Mutational analysis of a minibinder for a HigA family antitoxin

A tryptophan, flanked on its helix by glutamate, tyrosine and lysine, is the most distinctive residue of the site examined here. The target was a HigA family addiction module antitoxin from Micrococcaceae, possibly a single domain of it, and the binder was an 89-residue minibinder. All structures and effects on binding were inferred by computation, not observed.

Target sequence: MREPERPGEELAWYIDKFHWNQAMFSEVIGRPVQFVSDVVNGKTRITRTSAAQFAAALGTTAQHWLDLQNEYELWVLSRDKEMQKMLRGIKRRAKAYTVHMPVT

Starting binder: MMTEAEKFEAFADLLQMNIHIFKEQGKEAYVKKMEENAKALGASDKEEAGKLLDEHIALYEKGATRKELRKKRDKAVEEYKKRNGEEKQ

Predicted complex (target, then binder):
Amino acid sequence: MREPERPGEELAWYIDKFHWNQAMFSEVIGRPVQFVSDVVNGKTRITRTSAAQFAAALGTTAQHWLDLQNEYELWVLSRDKEMQKMLRGIKRRAKAYTVHMPVT
Amino acid sequence: MMTEAEKFEAFADLLQMNIHIFKEQGKEAYVKKMEENAKALGASDKEEAGKLLDEHIALYEKGATRKELRKKRDKAVEEYKKRNGEEKQ
Repeated sequence: MREPERPGEELAWYIDKFHWNQAMFSEVIGRPVQFVSDVVNGKTRITRTSAAQFAAALGTTAQHWLDLQNEYELWVLSRDKEMQKMLRGIKRRAKAYTVHMPVT
Repeated sequence: MMTEAEKFEAFADLLQMNIHIFKEQGKEAYVKKMEENAKALGASDKEEAGKLLDEHIALYEKGATRKELRKKRDKAVEEYKKRNGEEKQ
């Protein structure tokens, strides 16, 4: 399973294609430039609010940005061994409870 | 006024900017949108635009990442500019 593109990389690409820099983009969306830098560098996640702001500024949908964030986070989850161990336990217990539910 | 090379580069960028249509609405909707974009740009080099679109779709269907798609498009744009002489003095 390949690592998906980070949402911040897509944002940086759009800013560059609009011939903006982070300072200009921050003024367009009404957020601090540090916030824009943090999203680009993956230090801050994209939320419903920031996705809507990016969509309004860049002519995309908010769903576009939320999908990118979700895809990346699910990939991170798939690489988290403790989470995967927990999920295997959940699957095992669910199967066990299904066996206790006899056909009526 | 955009040159033909600038129109081709804009078309290439729009392939990425509209890829969510392919994901959300399917290939036919994406193709229709990109044909509308080419017309709106006034792109006269329809053969090269269509070739880039077809290559982009084929790579996307094979599971190419956004980075891989971008690299391919950037190379195609660079080659188009070189053939059409717009970067020469």

Every mutation was made in the binder, and each mutant was built on and compared with the best design so far.

1. F22L in the first helix, T65Y in a loop and R66L in the fourth helix were combined. The starting binder had no reliable pose, so the original residues had no assignable contacts. Introducing these mutations was predicted to lower binding. The mutant also lacked a reliable pose, leaving the decline unexplained.

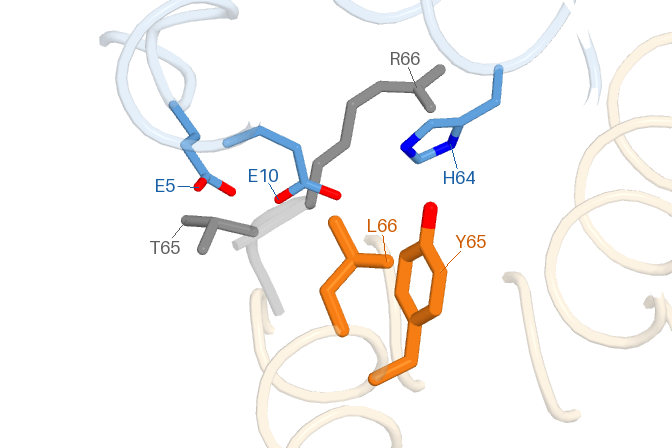
R66L and T65Y near target Glu5, Glu10 and His64, with the old binder laid onto the new pose (old side chains gray, new orange, target residues blue). Throughout, dashed lines are the polar contacts of just the one model drawn; the text follows the consensus of the predictions, so the two can differ.

2. R70W exchanged a fourth-helix arginine, with no established partners, for a bulky aromatic residue. This mutant was expected to lose affinity. Its placement remained uncertain, although removing a positive charge may have been costly against so acidic a site.

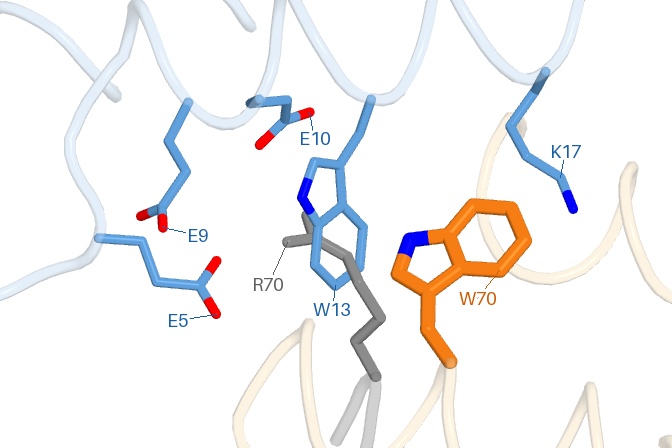
R70W with target Glu9, Glu10 and Trp13.

3. T65Y was modelled alone, replacing the small loop threonine, whose contacts were unknown. It appeared to leave predicted binding essentially unaffected. Tyrosine by itself did not settle the binder onto the target.

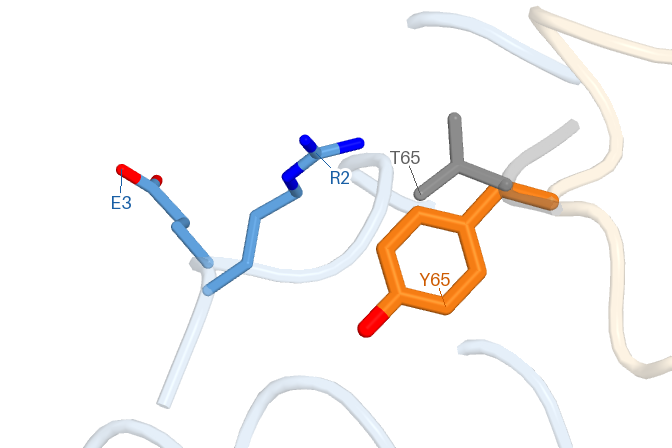
T65Y with target Arg2 and Glu3.

4. F22Y, R66S and N84H put polar side chains at three helical positions without known contacts. Computed affinity stayed about as it was. Again no dependable pose emerged, and the starting binder was retained.

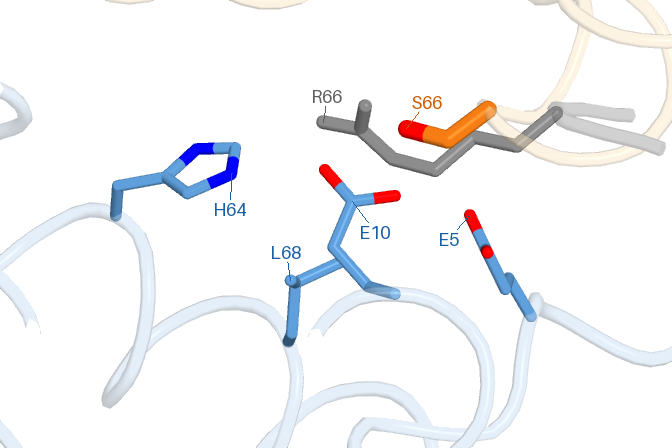
R66S with target Glu5, Glu10, His64 and Leu68.

5. F22L and T65Y were evaluated with E68D, which shortened an acidic side chain in the fourth helix; none of the old residues had defined partners. The prediction was strongly favorable, and this became the best design so far. A defined pose appeared, in which Tyr65 packed against the target's Arg2, Glu3 and Pro4 and hydrogen-bonded to the Arg2 backbone. Binder Asp68 formed a salt bridge with the same arginine, while Leu22 made no lasting contact. Ring and carboxylate may have secured the target's N-terminal loop together, but E68D was never tested alone.

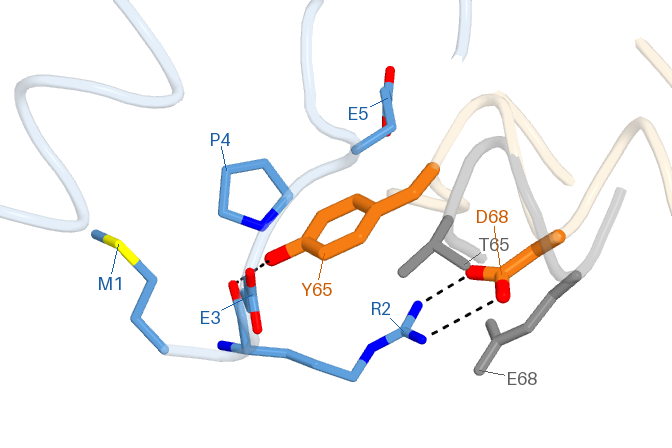
T65Y and E68D with target Arg2, Glu3 and Pro4.

6. R70Y replaced an arginine that now formed a salt bridge with target Glu10 and lay against target Trp13. Introducing it decreased predicted affinity. Tyrosine hydrogen-bonded to Glu10 but lost the charge pairing and the tryptophan contact, and a salt bridge gained between binder Lys67 and target Glu9 did not compensate. As with R70W, an aromatic ring seemed a poor substitute for a long cation.

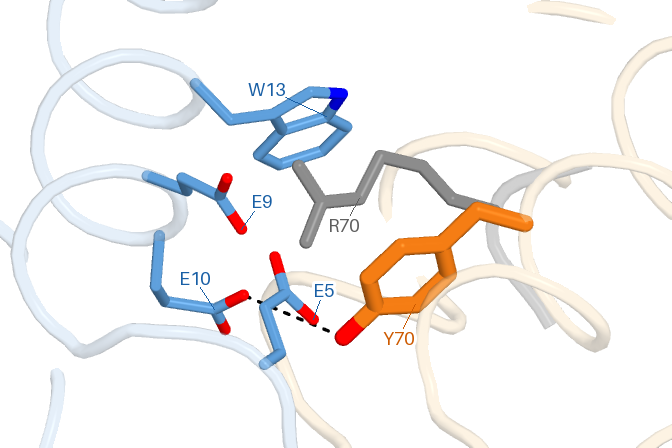
R70Y with target Glu10 and Trp13.

7. D13Y, Q16L and E24I altered the first helix. Asp13 had paired with target Lys17, Gln16 had rested on target Trp13, and Glu24 had hydrogen-bonded to target Thr61 and the His64 backbone. These mutations were predicted to lower binding sharply. The pose was no longer reliable, perhaps because the more hydrophobic replacements could not reproduce the polar interactions.

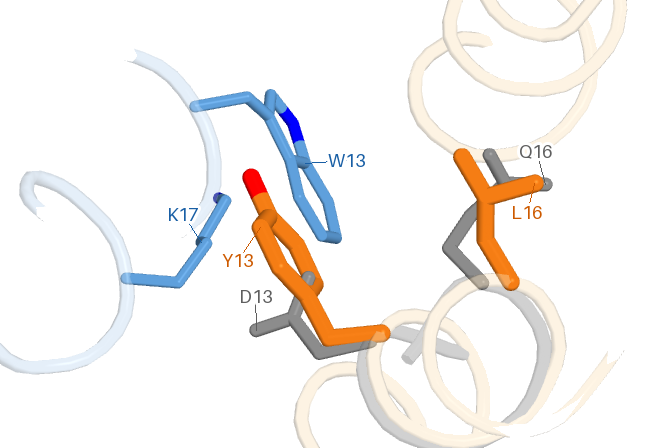
D13Y and Q16L near target Trp13 and Lys17, with the mutant laid onto the earlier pose.

8. Q16W, E24D and D68Q changed the residues contacting target Trp13, Thr61 and Arg2, respectively. The mutant was expected to lose much of its affinity. No secure placement was found. Added bulk at 16, shorter reach at 24 and the lost charge at 68 were all plausible causes.

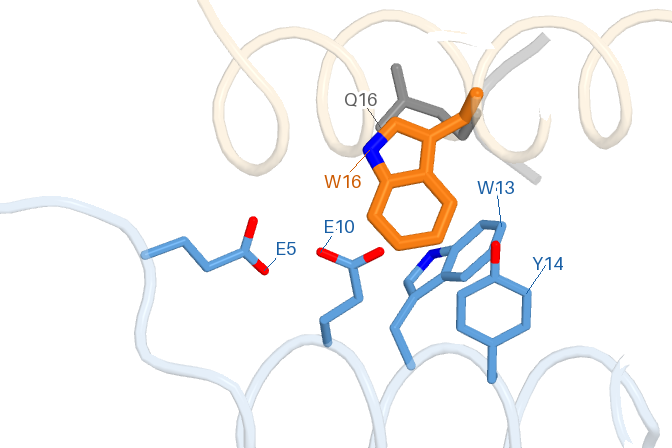
Q16W with target Glu10, Trp13 and Tyr14.

9. D13E, M17V and K67H were modelled together. Asp13 had paired with target Lys17; Met17 had nestled among target Trp13, Tyr14, Lys17 and Phe18; and Lys67 had touched target Glu5 and hydrogen-bonded to the Glu3 backbone. Predicted binding was severely impaired, and the pose became uncertain. Valine may have been too short for the aromatic patch, or the largely neutral histidine unsuited to the acidic loop.

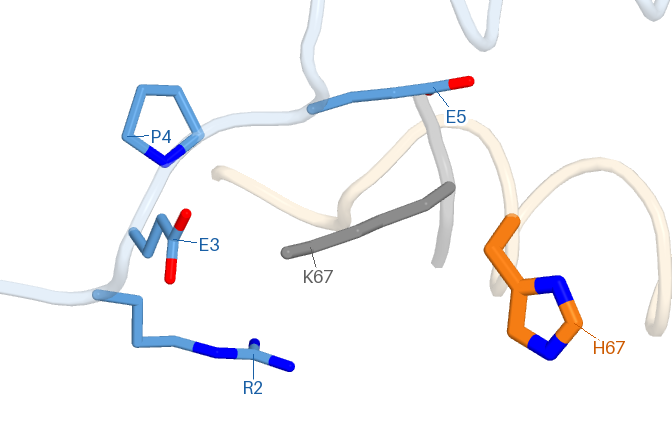
K67H with target Glu3 and Glu5.

10. K67R kept the positive charge of that lysine, which lay beside target Glu3 and Glu5 but also near the like-charged Arg2. Computed affinity improved, and the mutation was carried forward. Arginine added hydrogen bonds to the target's Pro4 backbone and Glu5, plus a salt bridge with Glu9. Its broader hydrogen-bonding group probably helped in this background, though contacts also shifted elsewhere, with binder Gln16 now bonding to target Glu10 and Tyr14.

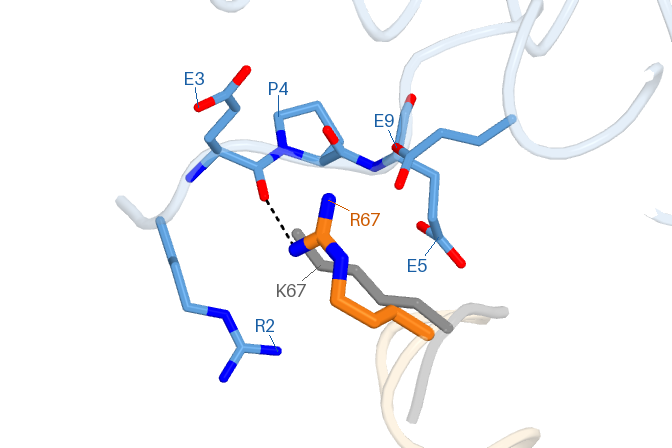
K67R with target Glu3, Pro4, Glu5 and Glu9.

11. M17P, E24D and Y65F were evaluated at positions that had contacted the target's aromatic patch, Thr61 and Arg2, respectively. The prediction was strongly unfavorable, with no trustworthy pose. Proline could have disrupted the first helix, aspartate shortened the reach to Thr61, and phenylalanine lacked tyrosine's hydroxyl; these effects could not be separated.

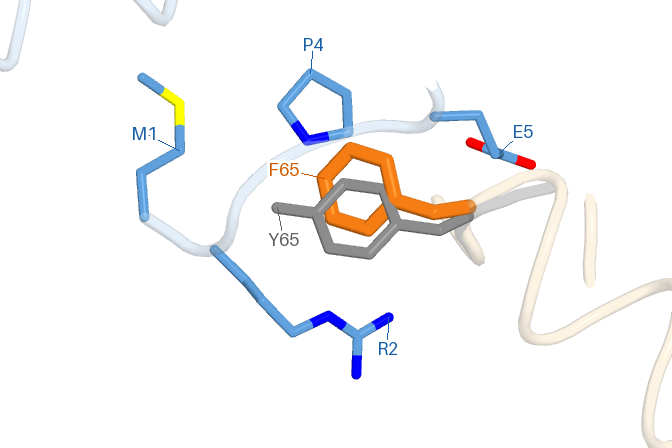
Y65F near target Arg2 and Pro4, with the mutant laid onto the earlier pose.

12. D13S, Y65R and R66E removed the partners of target Lys17 and Arg2, along with an arginine that had touched target Glu5 and Leu68 and paired with Glu71. Introducing them greatly decreased predicted affinity. The pose was lost, possibly through repulsion, since the earlier arrangement would have put Arg65 beside a target arginine and Glu66 among target glutamates.

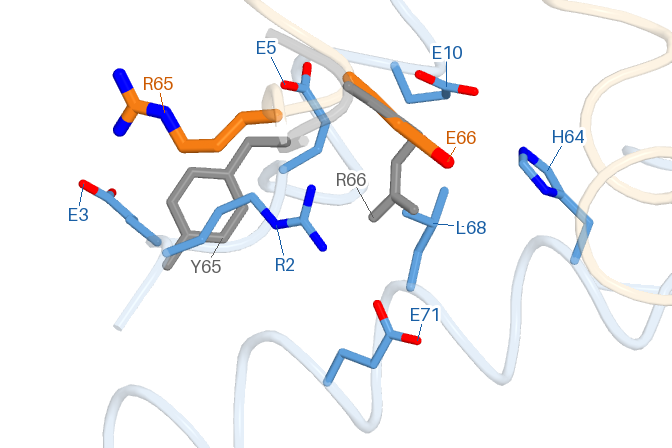
R66E and Y65R with target Arg2, Glu5 and Glu71.

13. E24Q, R66K and R70S replaced residues engaging target Thr61, Glu71 and Glu10, respectively. They were predicted to lower binding markedly, and no reliable complex formed. Serine could offer neither the charge nor the length of Arg70, which agreed with earlier losses at that position, although the other mutations may have contributed.

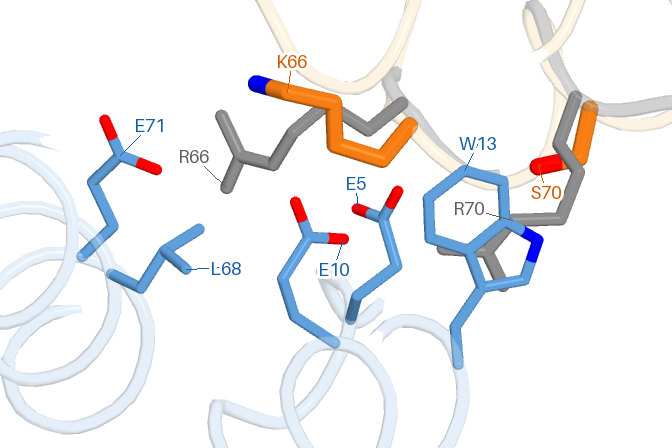
R66K and R70S near target Glu10, Trp13 and Glu71, with the mutant laid onto the earlier pose.

14. Q16K, E24D and R67H altered the glutamine bonded to target Glu10 and Tyr14, the glutamate at target Thr61, and the arginine spanning the target's acidic loop. This mutant was expected to lose affinity heavily. It had no dependable pose. Both Asp24 and His67 had appeared in earlier large losses, but never in isolation.

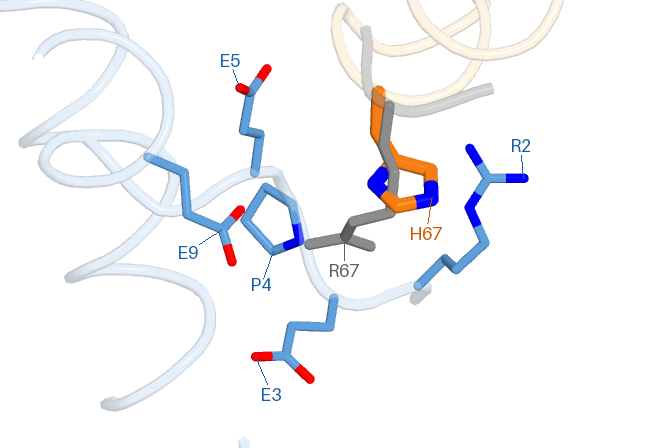
R67H with target Glu3, Glu5 and Glu9.

15. A49L, R66L and the reversion R67K were modelled together. Ala49, in the third helix, had no steady target contact; Arg66 had paired with target Glu71, and Arg67 with target Glu9. Predicted binding was enhanced, and all three were carried forward. Both salt bridges disappeared, although Leu66 kept its packing and main-chain hydrogen bond to target Glu5, and Lys67 still reached Glu3 and Glu5. Leu49 remained without a partner. The contacts did not explain the gain.

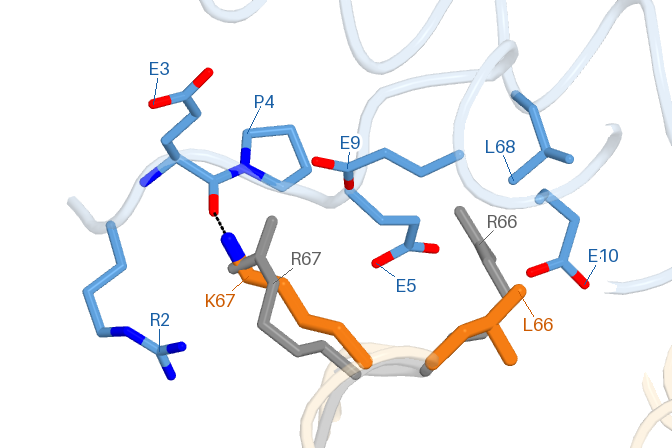
R67K and R66L with target Glu3, Glu5 and Glu9.

16. M17L, I19L and K23R were conservative first-helix changes. Met17 had packed against target Trp13, Tyr14 and Lys17, Ile19 had grazed target His64, and Lys23 had bridged target Asp67 and Glu71. Computed affinity weakened, so the mutations were dropped. Leu17 lost the Lys17 contact and the main-chain hydrogen bond to Tyr14, Leu19 had no steady partner, and Arg23 kept its salt bridge to Glu71 but merely packed against Asp67. These losses together may account for the decline.

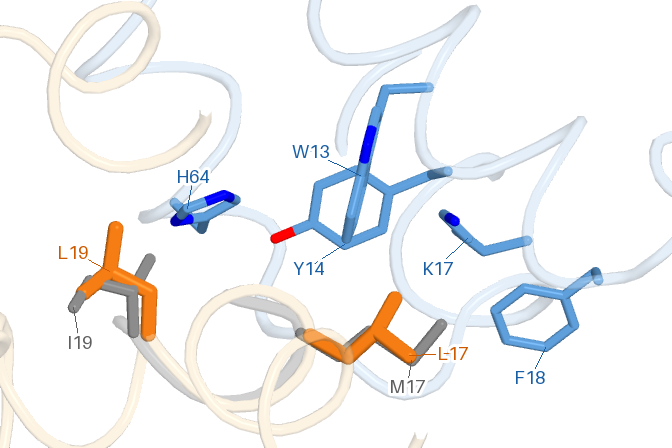
M17L and I19L with target Trp13, Tyr14, Lys17 and His64.

The best design overall was mutant 15, which carried F22L, A49L, T65Y, R66L and E68D. It had a confidently modelled interface and was predicted to bind far better than the starting binder.

Final binder: MMTEAEKFEAFADLLQMNIHILKEQGKEAYVKKMEENAKALGASDKEELGKLLDEHIALYEKGAYLKDLRKKRDKAVEEYKKRNGEEKQ

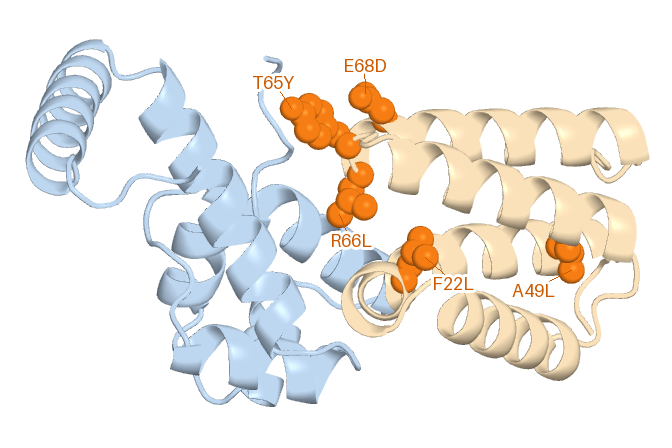
The final complex, with the target pale blue, the binder pale orange and side chains differing from the start as orange spheres.

The predictions favored a binder that engaged both the target's helices and its N-terminal loop. On the binder's first helix, this meant an acid at 13 for target Lys17, glutamine at 16 for Glu10 and Trp13, and flexible methionine at 17 against Trp13 and Tyr14. Further along, His20 packed against target Thr60 and His64, Lys23 paired with target Asp67 and Glu71, and the long polar side chain of Glu24 reached target Thr61. At the target's loop, the favored arrangement was tyrosine at 65 and aspartate at 68 around Arg2, leucine at 66 against Glu5, and lysine or arginine at 67. Arginine at 70, spanning target Glu10 and Trp13, was the clearest individual preference.

Aromatic residues at 70 were disfavored on their own. The predictions also argued against replacing Asp13, Gln16, Met17 or Glu24, placing histidine at 67, or setting like charges at 65 and 66 against the target, although that evidence came only from combined mutations.